# Fitting a nanobody to 4-oxalocrotonate tautomerase

The site on 4-oxalocrotonate tautomerase posed a problem of mixed chemistry: its helices and a short loop placed acidic and basic side chains among small nonpolar ones. Covering nonpolar surface generally favors association, but stripping water from a charged group is costly unless the binder supplies a suitable partner.

Target sequence: MPYLEIISPLLPAETKQRISRSVTEAVVAAFDVKAVTVTVFFQPLESSDYAHAGKLGYEDGRPVRVLIKVHAYRRDVDARRRAAAHITAGFNDACAPMVTDTAVYFFDRDLDEVAHDGMLASDHRVA

Starting nanobody sequence: QVQLVESGGGLVQAGGTLKLSCAASGSTFSELALAWYRQAPGKQRELVASILTGGSTYYADSVKGRFTISKDNAENTLYLRMNSLKPEDTAVYYCKAYDWLSETGETYWGQGTQVTVSS

All structures and binding effects described here were computed rather than measured. Residues were numbered sequentially along each chain, without an antibody numbering scheme. Each mutant was compared with the parent, meaning the best design at that point, and CDR1, CDR2 and CDR3 denote the nanobody's variable loops.

## Y58E

With Y58E, the modelled complex seemed far more loosely bound. In the parent, Tyr58 of CDR2 lay against the target's Arg81, Arg82 and His86, whereas the mutant could not be placed reliably. Although glutamate might seem a natural partner for arginines, its charge apparently could not replace the broad aromatic surface. Tyr58 stayed.

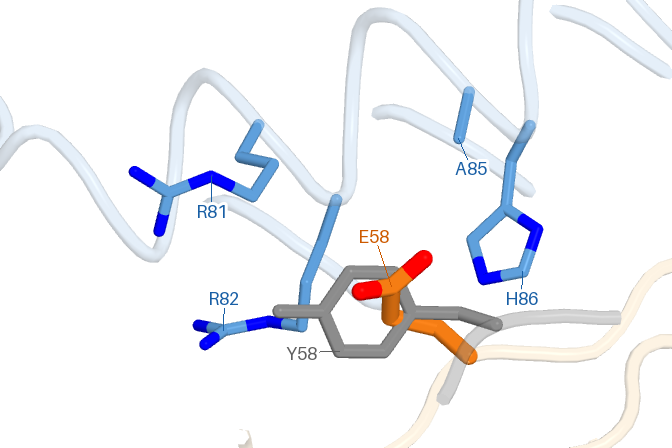
Y58E, with the old side chain in gray, the new one in orange, and target residues Arg81, Arg82, Ala85 and His86 in blue. Only one of the repeated predictions is pictured each time, with dashes for its possible hydrogen bonds; the text goes by what most predictions agree on, which may be fewer bonds.

## T53S

Mutant T53S was predicted to preserve affinity. Ser53 in CDR2 kept threonine's hydrogen bonding to the target's Glu25, including the backbone interaction. It lost the packing against Glu25, but the binder's Ala33 settled against that residue, perhaps compensating. The parent was retained.

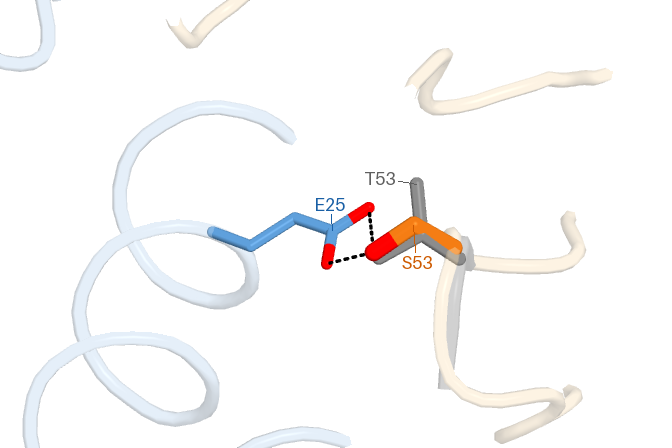
T53S beside the target's Glu25.

## A33T and S56A

In the A33T and S56A mutant, the binder's predicted hold was weaker. The parent's Ala33, in CDR1, only grazed the target's Glu25, while Ser56, in CDR2, hydrogen-bonded to and rested against the target's His86. No dependable arrangement emerged for the mutant. Crowding at 33 or the missing hydroxyl at 56 could have been responsible, and neither mutation was kept.

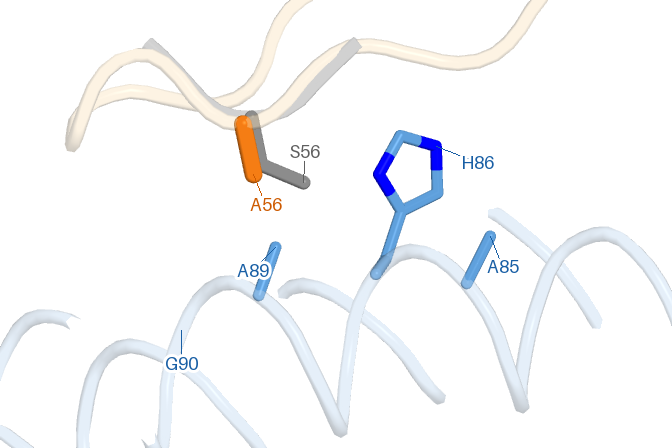
S56A with target residues Ala85, His86, Ala89 and Gly90.

## W100F and E103D

With W100F and E103D, both in CDR3, the computed complex seemed much looser. Trp100 had covered the target's Arg21, Thr24 and Glu25, while Glu103 merely brushed its Lys34 and Val36. The mutant's placement was uncertain. Shrinking the large indole ring seemed the likelier cause, though the pair did not isolate it, and both mutations were dropped.

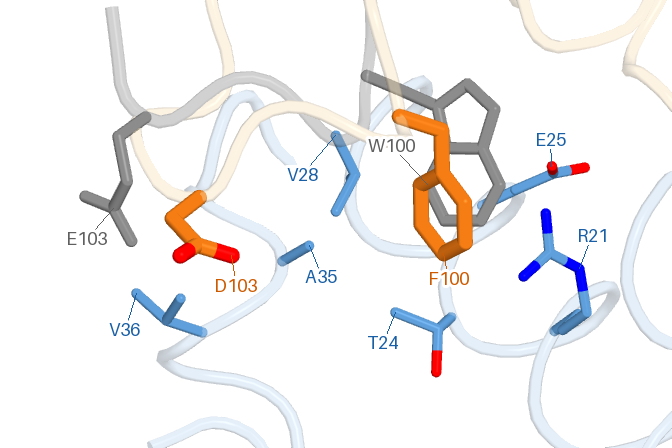
W100F and E103D with target residues Arg21, Thr24, Glu25, Val28, Ala35 and Val36.

## L52Y

Mutant L52Y was predicted to lower affinity sharply. Leu52 in CDR2 had nestled against the target's Glu25, Ala26 and His86, and with tyrosine no trustworthy binding geometry was found. The longer, rigid side chain may have been too large for that space. The parent stood.

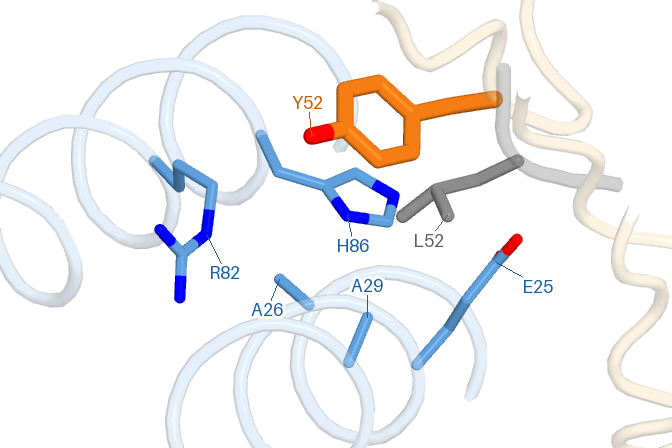
L52Y among target residues Glu25, Ala26, Ala29, Arg82 and His86.

## L52T

In the L52T mutant, the binder's modelled hold was far weaker. Leucine's contacts with the target's Glu25, Ala26 and His86 again gave way to an unresolved arrangement. Threonine is shorter and more polar, so this result and L52Y together suggested a need for leucine's particular size and nonpolar shape. Leu52 remained.

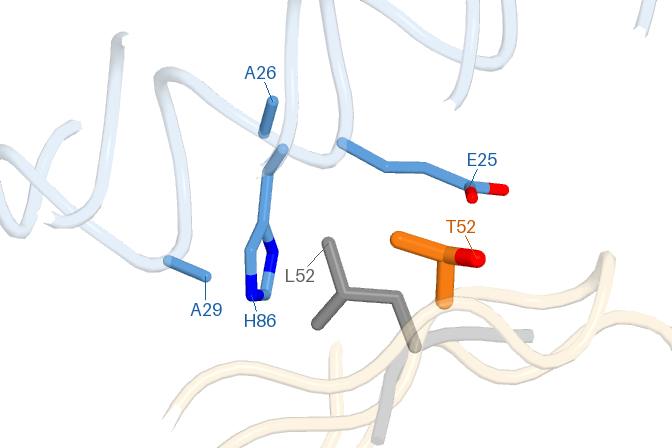
L52T among target residues Glu25, Ala26, Ala29 and His86.

## S56G

With S56G, the predicted complex seemed more loosely bound. Serine's hydrogen bond and packing with the target's His86 disappeared, leaving Gly56 in only faint contact with His86 and Ala89. This single mutation suggested that the serine side chain mattered, although glycine's flexibility might also have hurt. Ser56 was kept.

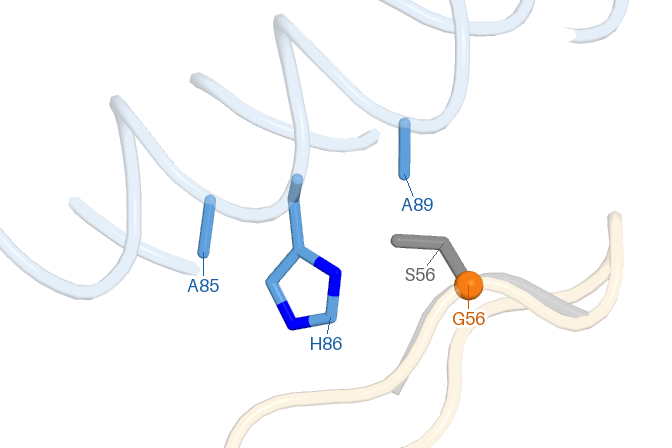
S56G near target residues Ala85, His86 and Ala89.

## T53L and L101F

The combination of T53L and L101F was computed to be strongly affinity-lowering. Thr53 had hydrogen-bonded to the target's Glu25, whereas Leu101 in CDR3 scarcely reached its Arg21. The mutant had no well-defined position on the target. Since serine had been tolerated at 53, losing the hydroxyl was a plausible cause, but L101F could not be excluded. Both were discarded.

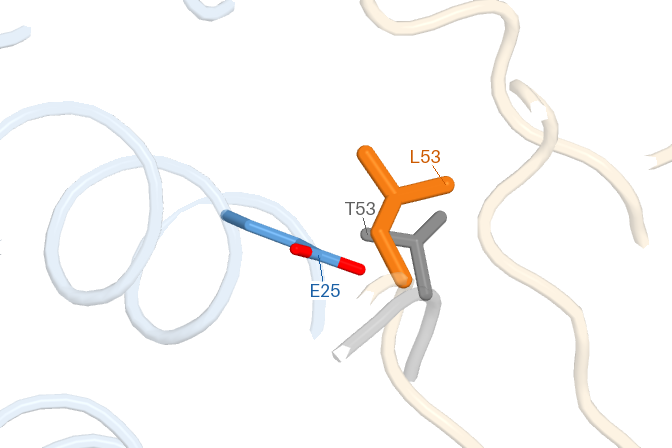
T53L beside the target's Glu25.

## G54F and E103D

In the G54F and E103D mutant, the binder's predicted hold was stronger. Gly54 in CDR2 had hardly met the target's Glu25, but Phe54 spread across its Ser22, Glu25, Ala89 and Gly90. Small residues leave a helix surface open to a flat ring, which probably explained the gain, although G54F was not tested alone. Asp103 only skimmed the target's Lys34, and the binder's Tyr58 lost its packing against His86. This mutant became the parent.

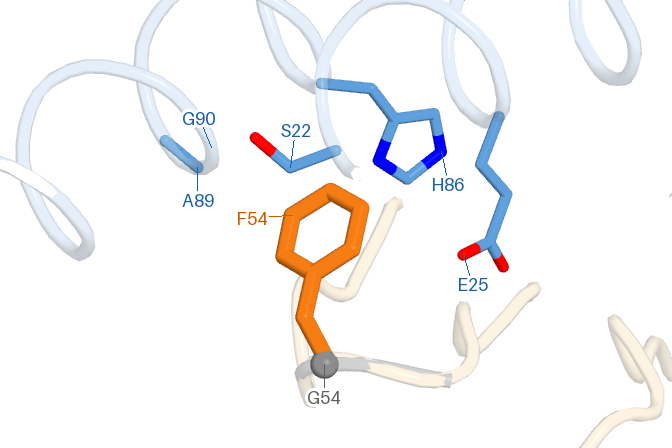
G54F with target residues Ser22, Glu25, His86, Ala89 and Gly90.

## A33S

With A33S, the modelled complex seemed more tightly bound. Alanine's marginal contact with the target's Glu25 became a hydrogen bond from Ser33. The hydroxyl presumably helped satisfy the carboxylate while adding little bulk. A33S was carried forward.

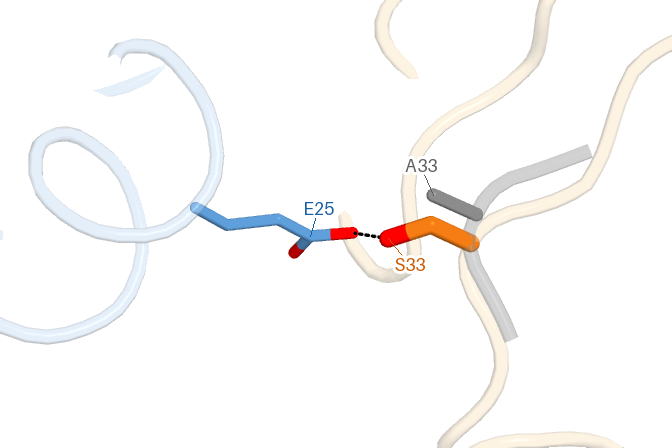
A33S beside the target's Glu25.

## T57D

Mutant T57D was predicted to lower affinity. At this CDR2 position, threonine and aspartate alike made only glancing contact with the target's His86, so the contacts did not explain the loss. Thr57 stayed.

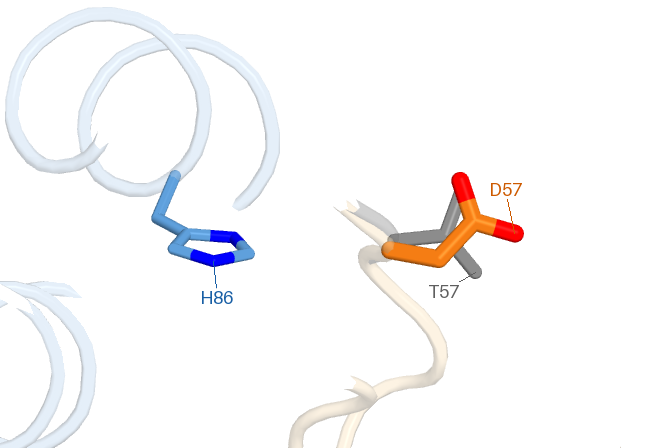
T57D near the target's His86.

## Y98R and G105R

In the Y98R and G105R mutant, the binder's computed hold was stronger. In CDR3, Tyr98 had leaned on the target's Val28, and Gly105 had made no lasting contact. Arg98 instead formed a salt bridge with the target's Asp32 and a hydrogen bond to its Val33 backbone, while Arg105 also paired with Asp32 and lay along Lys34. Long cationic side chains appeared to suit this loop's carboxylate and exposed backbone, though their separate contributions were unresolved. Both entered the parent.

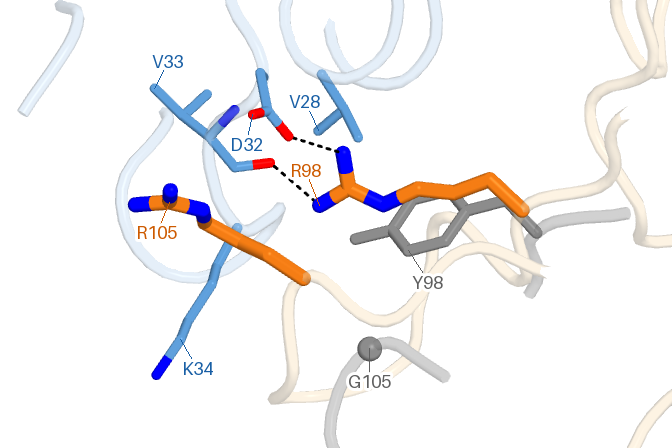
Y98R and G105R with target residues Val28, Asp32, Val33 and Lys34.

## F54Y and Y58A

With F54Y and Y58A, the predicted complex seemed more loosely bound. Tyr54 kept phenylalanine's packing and added hydrogen bonds to the target backbone at Ser22 and His86. Ala58 still met the target's Arg82 but no longer its Arg81. Elsewhere, the binder's Asp61 formed a salt bridge with Arg81 while approaching the like-charged target residue Asp78, and the binder's Arg98 settled against Val28.

New polar contacts thus did not guarantee improvement. Loss of the ring at 58 may have outweighed them, consistent with Y58E, but the mutations were not separated. The parent was unchanged.

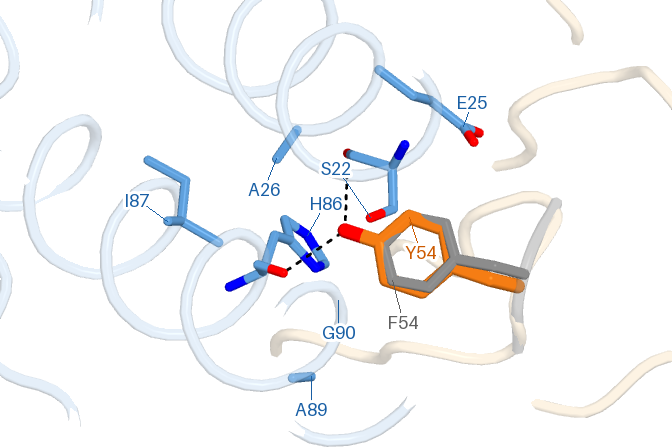
F54Y with target residues including Ser22, Glu25, His86, Ala89 and Gly90.

## S50D

Mutant S50D was predicted to enhance affinity. Ser50 in CDR2 had hydrogen-bonded to the target's His86. Asp50 kept that bond, pressed against the histidine and added a salt bridge with the target's Arg82, the likely source of the gain. The binder's Tyr58 regained packing with His86 and its Arg105 closed against Asp32, while Phe54 lost its packing with Ala89. This mutant became the parent.

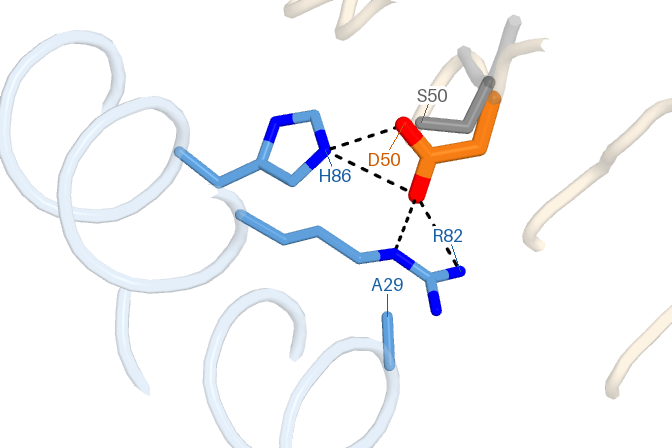
S50D with target residues Ala29, Arg82 and His86.

## D50R

In the D50R mutant, the binder's expected hold was far weaker. Aspartate had engaged the target's Arg82 and His86, but with arginine no credible complex was obtained. A bulky positive group facing Arg82 probably brought both repulsion and crowding. Asp50 was retained.

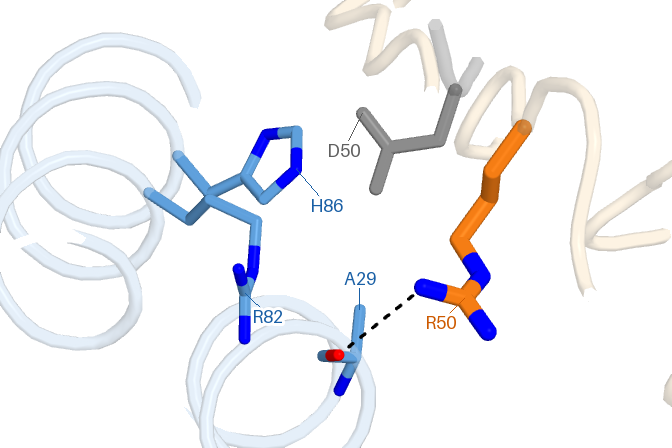
D50R with target residues Ala29, Arg82 and His86.

## L52E and W100H

With L52E and W100H, the modelled complex seemed far more loosely bound. Leu52 and Trp100 had both lain against the target's Glu25 and its neighbors, and the mutant's contacts could not be established. Glutamate may have been repelled by Glu25, while histidine offered less surface than tryptophan. Either could have contributed, and neither was adopted.

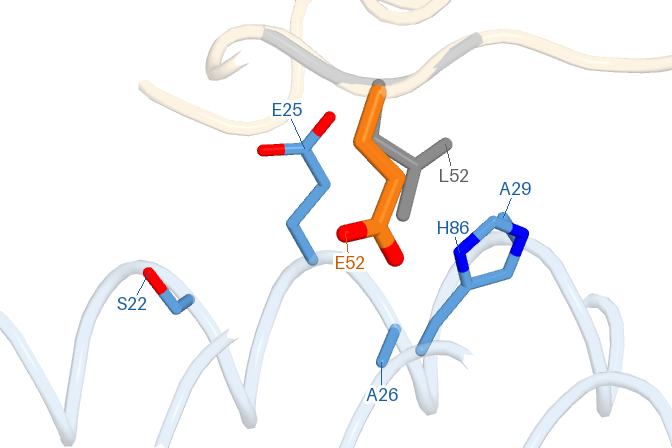
L52E among target residues Ser22, Glu25, Ala26, Ala29 and His86.

## R105Y

Mutant R105Y was computed to be affinity-preserving. Tyr105 still rested on the target's Lys34 but gave up arginine's salt bridge, backbone hydrogen bond and packing with Asp32. Those contacts appeared dispensable, perhaps because the binder's Arg98 already paired with Asp32. The parent kept Arg105.

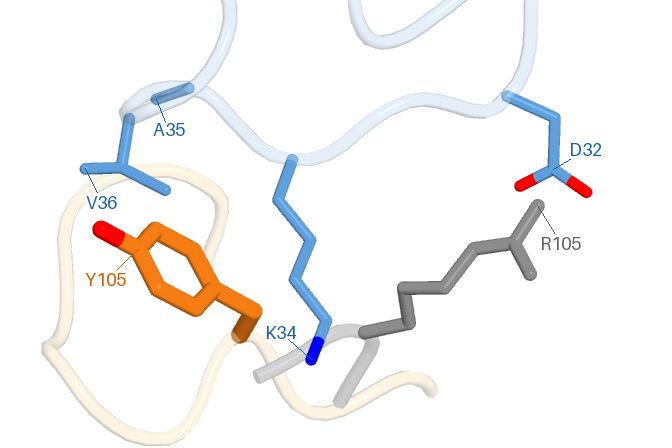
R105Y with target residues Asp32, Lys34, Ala35 and Val36.

## The resulting design

The best design carried A33S, S50D, G54F, Y98R, E103D and G105R. It was predicted to bind far better than the starting nanobody, and its interface was modelled with confidence.

Final sequence: QVQLVESGGGLVQAGGTLKLSCAASGSTFSELSLAWYRQAPGKQRELVADILTFGSTYYADSVKGRFTISKDNAENTLYLRMNSLKPEDTAVYYCKARDWLSDTRETYWGQGTQVTVSS

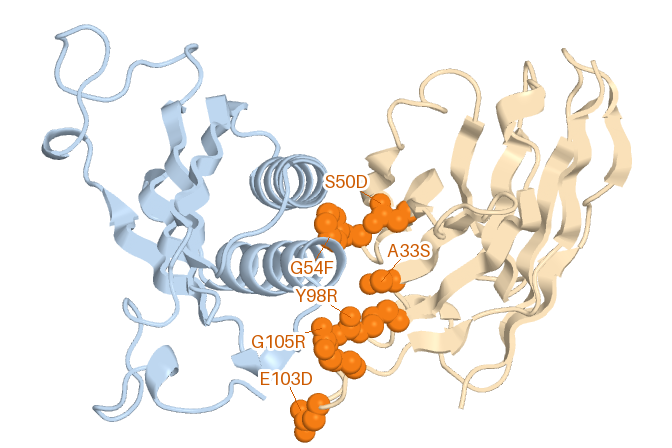
The final complex, with the target in pale blue, the binder in pale orange, and side chains that differ from the start as orange spheres.

## What this target wants from a binder

The predictions favored close packing over the target's helices: a medium-sized aliphatic side chain at binder position 52, and aromatic rings at 54, 58 and 100. Single mutations supported Leu52 and Tyr58, whereas the case for Phe54 and Trp100 rested on contacts and paired mutations.

Around that packing, they favored matched polar partners. Small hydroxyl side chains at binder positions 33 and 53 served the target's Glu25, serine at 56 served His86, and aspartate at 50 engaged both Arg82 and His86. Arginine at 98 complemented the target's Asp32, while position 105 accepted arginine or tyrosine against Lys34. The binder's Glu31 paired with Arg21 and its framework Leu47 lay against Arg82, but neither was varied.

The predictions argued against tyrosine or threonine at 52, glycine at 56, aspartate at 57, and a positive charge at 50. They also disfavored trading the ring at 58 for an acid: near the target's Arg82, a negative charge helped where it preserved an existing contact and hurt where it replaced aromatic packing.